# Shaping an antibody against a Selenomonas DUF2922 protein

The target is a DUF2922 domain-containing protein from Selenomonas, possibly just one domain of it.

Target sequence: MMKVYLIIIFWLANNRTMTISIPCPREDLTRREVEAAAYKMMKNKVLLSENGVPATGYKHAFLRTIDETLLP

The binder is an antibody Fv, starting as: VH: QVQLVQSGAEVKKPGASVKLSCKASGYDFTDFYLHWVRQAPGQSLEWLGWIDPKSGETQYSQKFQDRVTITRDTSARTSYMELSSLRSGDTAVYFCARLASGFTRSPLAYWGKGTLVTVSS VL: DIQMTQSPDSLAVSLGERATINCKSSQSLYDDLWEDNFLAWYQQKPGQPPKVLIYWANKRASGVPDRFSASGSGTDFTLTISSLQAADVAVYYCHQFLQYPLTFGQGTKVEIK

This is the structural model for those sequences.
Amino acid sequence: MMKVYLIIIFWLANNRTMTISIPCPREDLTRREVEAAAYKMMKNKVLLSENGVPATGYKHAFLRTIDETLLP
Amino acid sequence: QVQLVQSGAEVKKPGASVKLSCKASGYDFTDFYLHWVRQAPGQSLEWLGWIDPKSGETQYSQKFQDRVTITRDTSARTSYMELSSLRSGDTAVYFCARLASGFTRSPLAYWGKGTLVTVSS
Amino acid sequence: DIQMTQSPDSLAVSLGERATINCKSSQSLYDDLWEDNFLAWYQQKPGQPPKVLIYWANKRASGVPDRFSASGSGTDFTLTISSLQAADVAVYYCHQFLQYPLTFGQGTKVEIK
Repeated sequence: MMKVYLIIIFWLANNRTMTISIPCPREDLTRREVEAAAYKMMKNKVLLSENGVPATGYKHAFLRTIDETLLP
Repeated sequence: QVQLVQSGAEVKKPGASVKLSCKASGYDFTDFYLHWVRQAPGQSLEWLGWIDPKSGETQYSQKFQDRVTITRDTSARTSYMELSSLRSGDTAVYFCARLASGFTRSPLAYWGKGTLVTVSS
Repeated sequence: DIQMTQSPDSLAVSLGERATINCKSSQSLYDDLWEDNFLAWYQQKPGQPPKVLIYWANKRASGVPDRFSASGSGTDFTLTISSLQAADVAVYYCHQFLQYPLTFGQGTKVEIK
């Protein structure tokens, strides 16, 4: 079974990172569209880590494909 | 602190090539694109191209694409820019610059001090 | 290519007076997806690399004094120095980072009258 996730990584104020994982992204997503969404998240200050540490910068984004095959 | 250290001044004759270096420190070298920009004496800034240090992917200004090559050595945290078939109009200060953020479109916030290349007969 | 045109080419202003620099792009720098303008302002002093003053048309970079401000959207942008100081003598460039090739205005030289 193949699953695709959009992974977006942000810097935190404490020199760590946080990850946003979005399942089932559009097949035709572009880097520009993803970066624009990340920019708006940063601009609107809606990203906090589990411990309440705010995101301070966009690091990068990529697609992650997981293919799980049942063992015989 | 982000720091970009560029190689020393070069004097070249027309038709030669030059290869300039830009060593980065104070951040993870592969996290940010590096750009190369030049400035002729008394003139504005002119973009040459960028490199993604993670993949080695590049994009060049169409004006320079036949003559410019941008590379990197990730272990040395260094980008190189080579300009071939030099002419007097290539006399300029050549800067490397890093983006302000991980966005592939953002302002160039961190600049090297520049390398003067003089092309004269 | 997006052409960037500044006015004036040079400007002489008395200490403490207002300096105003205009920048016009040949195409809109506003992107509907990002909901912002891909315009920055740089200051450059002799023998130095450019220093970013303003990004996204109106946001001051860290450490930039509040006498620097900027406004505009689309194709018309303005940088203002509300009270010119000796340290502000420099050449100022507008810069678009919306599309490649990245382009810069021709520069505005600001001097003390």

The target's site has a helical part, including R31, R32, E35, Y39, K40 and K43, and a strand part, including W11 and G57 through H60. Binder residues are marked VH or VL and numbered sequentially along each chain. All structures and outcomes here are computed rather than measured, so read each effect on binding as a prediction.

## Design 1

Q: Should VH G102F/VL D31K be considered a downgrade from the starting design?

A: Yes, a large predicted downgrade. VH G102 originally shares a backbone hydrogen bond with target Y58, and VL D31 forms a salt bridge with target R32. The variant cannot be placed reliably, so its contacts are unknown. Phenylalanine may crowd the strand, and lysine may repel the arginine.

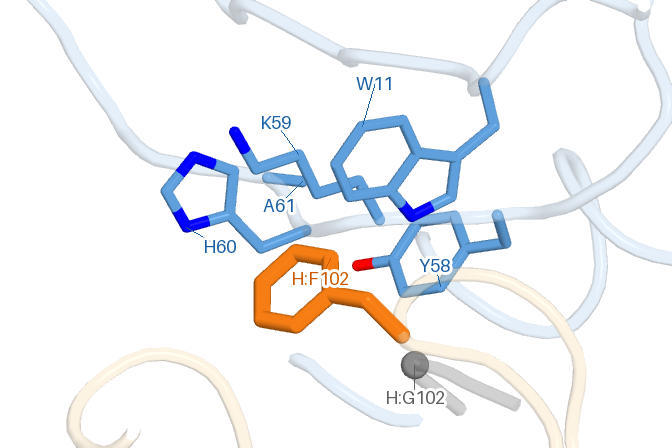
VH G102F is overlaid on the earlier pose near target Y58, K59 and H60, with old side chains gray, new ones orange and target residues blue. Each close-up shows one of several predicted models, with close polar atoms joined by dashes; the text counts only contacts that most of the models share.

## Design 2

Q: Is VH Y33L worth pursuing?

A: Not for binding, which is predicted to stay about the same. The tyrosine hydrogen-bonds to target R31, while leucine makes no lasting contact. That bond appears dispensable, and the starting design remains the running best.

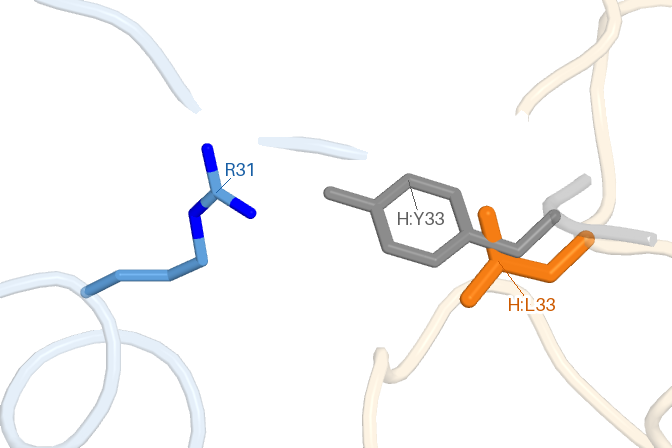
VH Y33L is shown with target R31.

## Design 3

Q: Would VL D31N be a step backward?

A: Yes, predicted binding worsens sharply, and no trustworthy pose emerges. Asparagine is close to aspartate in shape but lacks the charge for a salt bridge with target R32, suggesting that the charge itself matters.

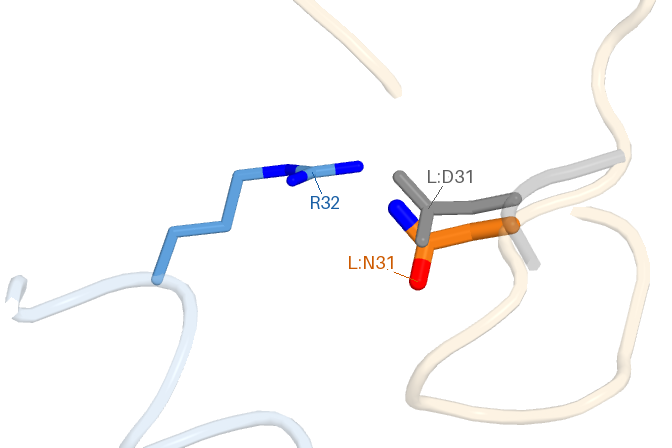
VL D31N is overlaid on the earlier pose beside target R32.

## Design 4

Q: Is VH S101R/VH F103W a downgrade from the running best?

A: Yes, a severe one in the prediction. In CDR-H3, VH S101 grazes target Y58, while VH F103 rests against target E35, A38, Y39 and Y58. Two larger side chains may not fit here, but the new pose is too uncertain to tell.

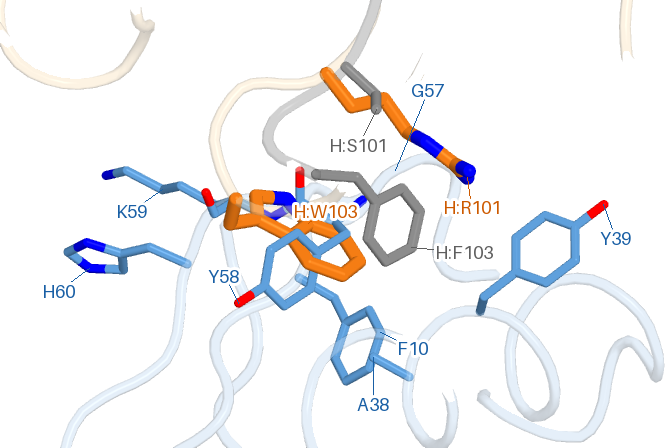
VH S101R/VH F103W is overlaid on the earlier pose near target A38, Y39 and Y58.

## Design 5

Q: Is VH S101D/VH R105Q worth pursuing for binding?

A: Yes, it is predicted to bind better and becomes the running best. VH D101, like the serine, only brushes target Y58. VH position 105 trades a faint contact with target E35 for a hydrogen bond to target R32. Less positive charge may suit this arginine-bearing site, though neither substitution is tested alone.

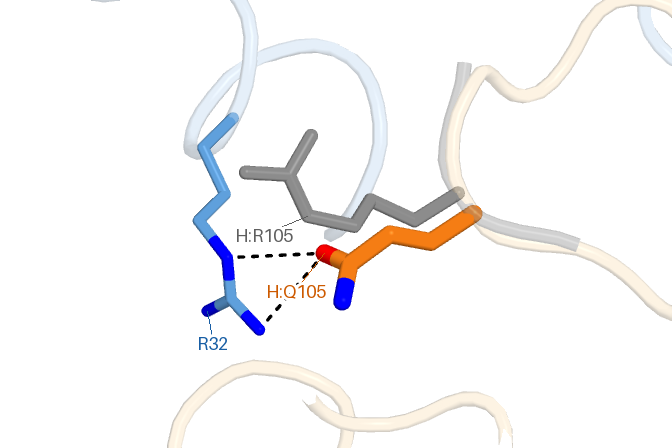
VH R105Q is shown with target R32.

## Design 6

Q: Would VH F103L/VL L102W set this binder back?

A: No, it is a predicted step forward, and both substitutions are kept. VH L103 still lies against target E35, Y39 and Y58, but leaves A38. VL position 102 has no stable target contact before or after. Meanwhile, VH D101 settles against target G57 and Y58 and hydrogen-bonds to the latter's backbone. The smaller leucine may let CDR-H3 approach the strand, though the tryptophan could contribute indirectly.

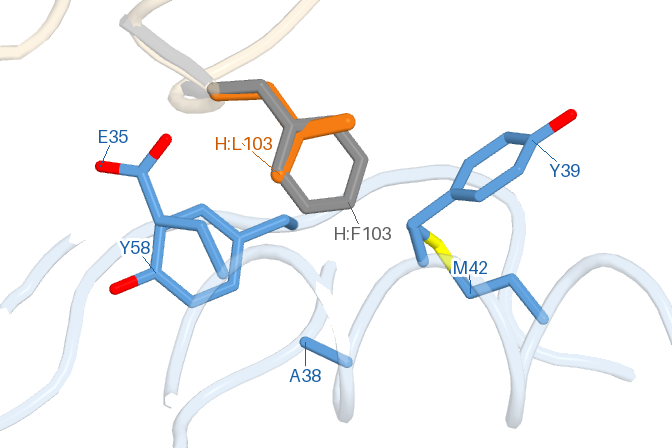
VH F103L is shown among target E35, A38, Y39 and Y58.

## Design 7

Q: Should VH L99G count as a downgrade?

A: No, it is a predicted upgrade and the new running best. Neither residue contacts the target steadily, but the surrounding interface changes. VH D31 gains packing with target W11 and K59, as does VH K54 with target H60. Three helical contacts go: VH Y33 to target R31, VH L103 to target Y39, and VH T104's packing against target E35. Glycine may give the loops room to lean toward the strands.

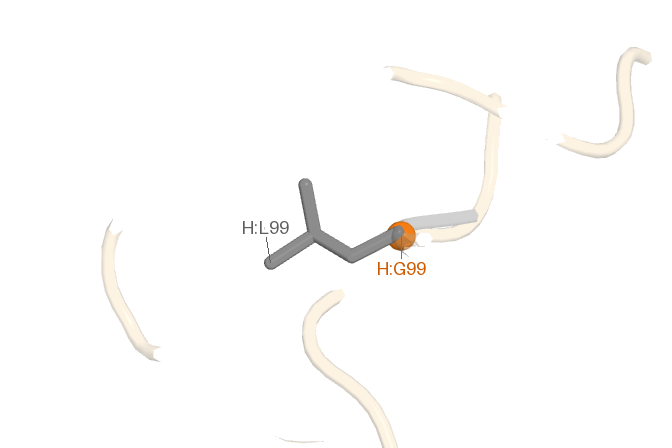
VH L99G is shown with no target residue near enough to draw.

## Design 8

Q: Does VL W56L merit pursuing?

A: No, it is predicted to bind worse. Both side chains touch target Y39, but leucine probably covers less of the ring. VL W34 also loses its packing with target R32, and VL K59 with target K43, so the tryptophan may support its neighbors.

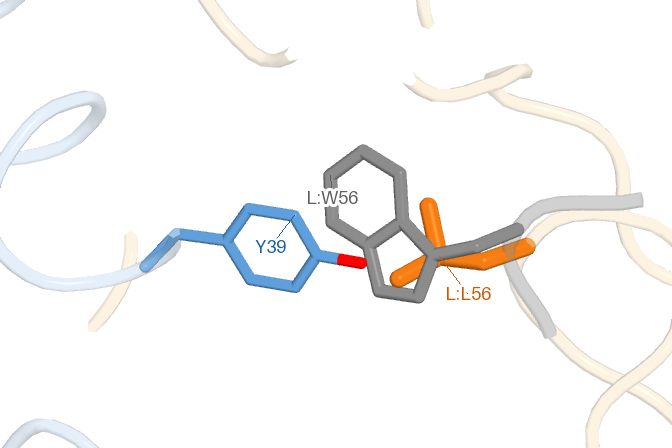
VL W56L is shown with target Y39.

## Design 9

Q: Would VH E57R be a step backward?

A: No, the prediction is more like standing still, so the glutamate stays. Its salt bridge with target R31 vanishes, and arginine finds no steady partner. As in design 2, a contact with target R31 seems to add little.

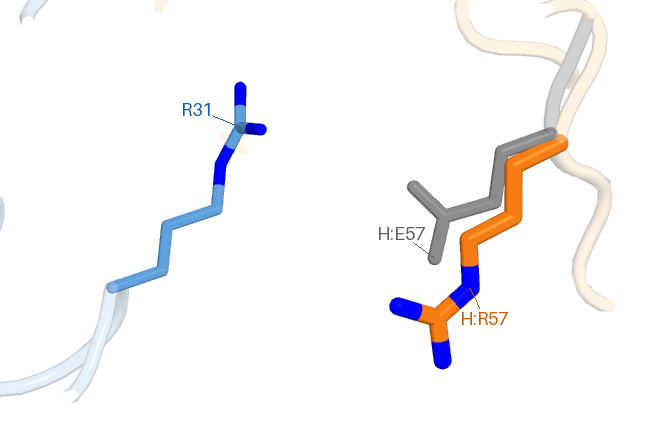
VH E57R is shown with target R31.

## Design 10

Q: Is VH D101T a downgrade from the running best?

A: Yes, a predicted downgrade. Aspartate nestles against target G57 and Y58 and hydrogen-bonds to the backbone, whereas threonine only skims both residues. Its short, branched side chain probably cannot reproduce the carboxylate's bonding geometry.

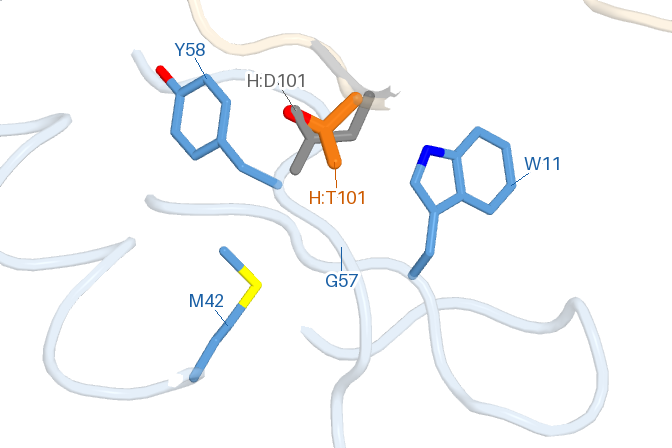
VH D101T is shown near target G57 and Y58.

## Design 11

Q: Is VH G102D/VL F38M worth pursuing?

A: No, modelled binding is far worse. VH D102 keeps the backbone bond to target Y58 and adds packing against target K59, while VL position 38 still just grazes target R32. The helical contacts lost in design 7 return, but packing is lost between VH D31 and target K59, VH K54 and target H60, and VL W34 and target R32. Replacing glycine may push neighboring loops off the strand, though the methionine could share the blame.

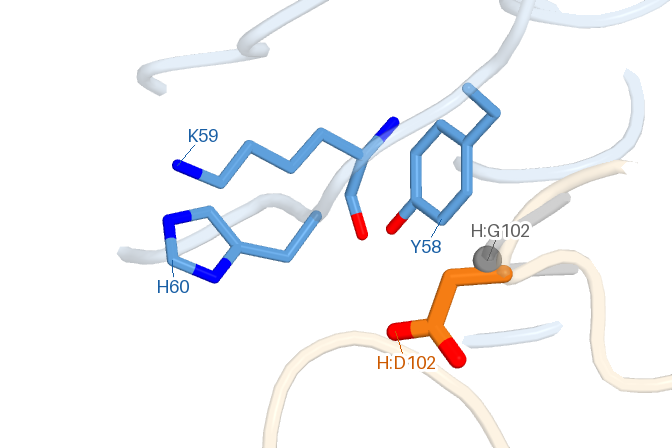
VH G102D is shown beside target Y58, K59 and H60.

## Design 12

Q: Would VL D31W/VL E35S be a step backward?

A: Yes, predicted binding falls steeply. The two acids form salt bridges with target R32 and K40, respectively, and neither replacement holds a contact. The pose shifts, and VH loses contacts with target R31, R32 and H60. Together, these CDR-L1 charges probably help position the whole Fv.

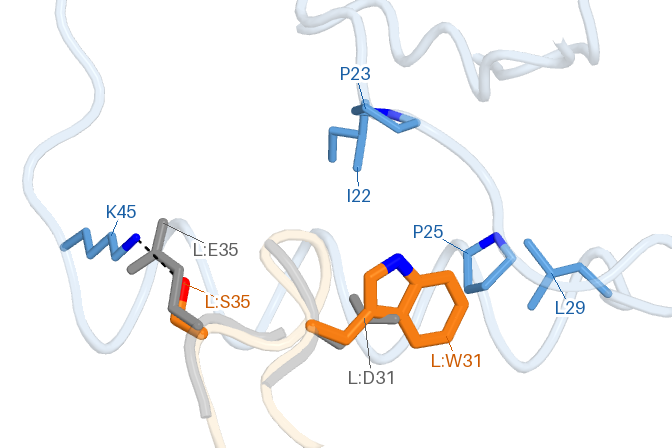
VL D31W/VL E35S is shown near target I22, P23, P25, L29 and K45, with the old binder overlaid on the new pose.

## Design 13

Q: Should VL W34F be considered a downgrade?

A: No, it is essentially a lateral move in predicted binding, and tryptophan stays. Phenylalanine covers the same target residues, R32, E35, A36 and Y39, and adds a backbone hydrogen bond to target K43. VL L33 gains packing with target R32, while VL K59 loses it with target K43. A single ring seems sufficient.

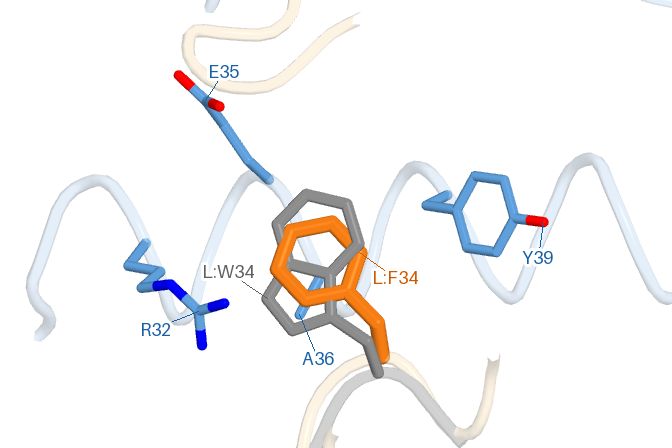
VL W34F is shown with target R32, E35, A36 and Y39.

## Design 14

Q: Is VH L103G/VL E35G worth pursuing for binding?

A: No, it is predicted to bind far worse. VH G103 hardly reaches target E35 and Y58, where leucine packs. VL G35 keeps its backbone bond to target K43 but loses the packing and salt bridge with target K40. Other contacts reshuffle, and either missing side chain could explain the drop.

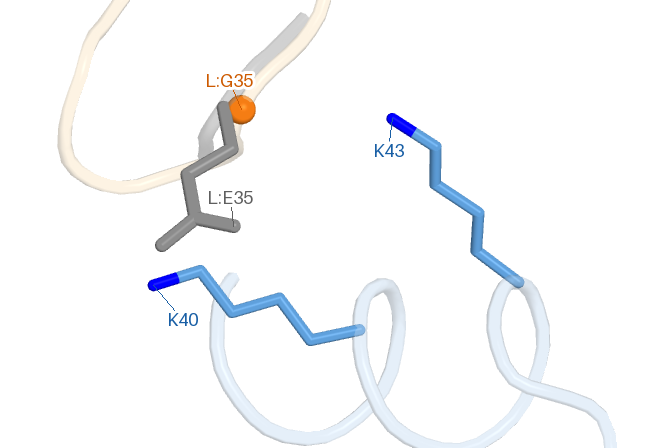
VL E35G is shown beside target K40 and K43.

## Design 15

Q: Would VL W34Y set this binder back?

A: No, computed binding roughly stands still, and the running best is unchanged. Tyrosine preserves the packing against target R32, E35, A36 and Y39, and VL L33 again picks up target R32. This patch appears to accept any of the three aromatics.

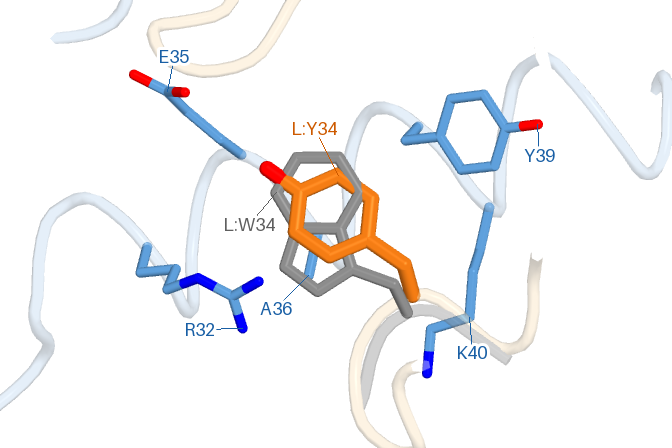
VL W34Y is shown with target R32, E35, A36 and Y39.

## Design 16

Q: Is VH F32L/VL D36L a downgrade from the running best?

A: Yes, a large predicted downgrade. VH L32 still meets target W11, and VL L36 still meets target Y39. However, the aspartate's hydrogen bond to target Y39 and salt bridge with target K43 disappear. Neighboring VL E35 also loses its packing against target K40 and backbone bond to target K43. These losses point toward VL D36L, without isolating it.

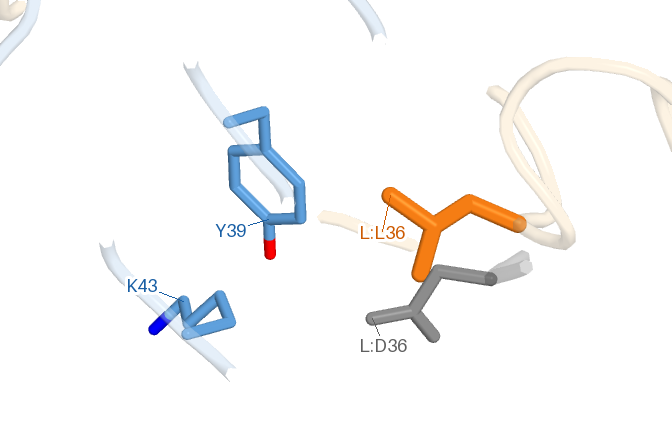
VL D36L is shown beside target Y39 and K43.

## The overall best

Design 7 is the best, with far better predicted binding than the start. It carries VH L99G/S101D/F103L/R105Q and VL L102W.

Final sequence: VH: QVQLVQSGAEVKKPGASVKLSCKASGYDFTDFYLHWVRQAPGQSLEWLGWIDPKSGETQYSQKFQDRVTITRDTSARTSYMELSSLRSGDTAVYFCARGADGLTQSPLAYWGKGTLVTVSS VL: DIQMTQSPDSLAVSLGERATINCKSSQSLYDDLWEDNFLAWYQQKPGQPPKVLIYWANKRASGVPDRFSASGSGTDFTLTISSLQAADVAVYYCHQFLQYPWTFGQGTKVEIK

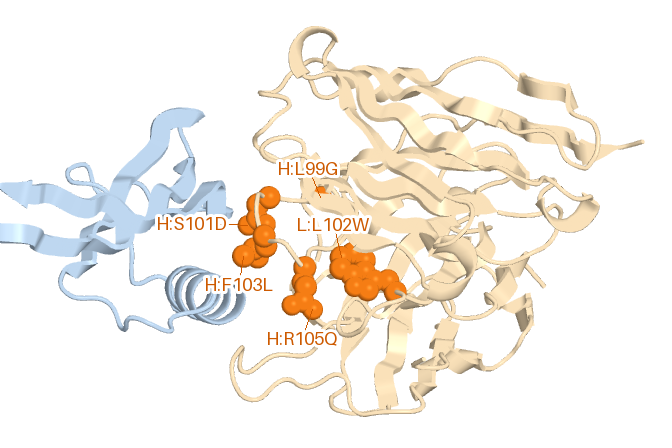
The final complex shows the target in pale blue and the binder in pale orange, with side chains that differ from the start as orange spheres.

## What this target wants

On the helical surface, the predictions favor an acidic CDR-L1, with VL D31, E35 and D36 facing target R32, K40 and K43. The evidence is cleanest for VL D31, the only one changed alone. Around target Y39, they prefer tryptophan to leucine at VL 56 and accept tryptophan, phenylalanine or tyrosine at VL 34.

In CDR-H3, they favor glycine at VH 99 and aspartate at VH 101, with VH D101 and G102 both bonding to the backbone of target Y58. A medium-sized hydrophobic residue at VH 103 and a neutral polar one at VH 105 also look suitable, though that evidence comes from paired substitutions. Contacts with target R31 appear optional.

The predictions argue against removing the CDR-L1 acids and, less certainly, against adding a side chain at VH 102 or making VH 103 very large or very small.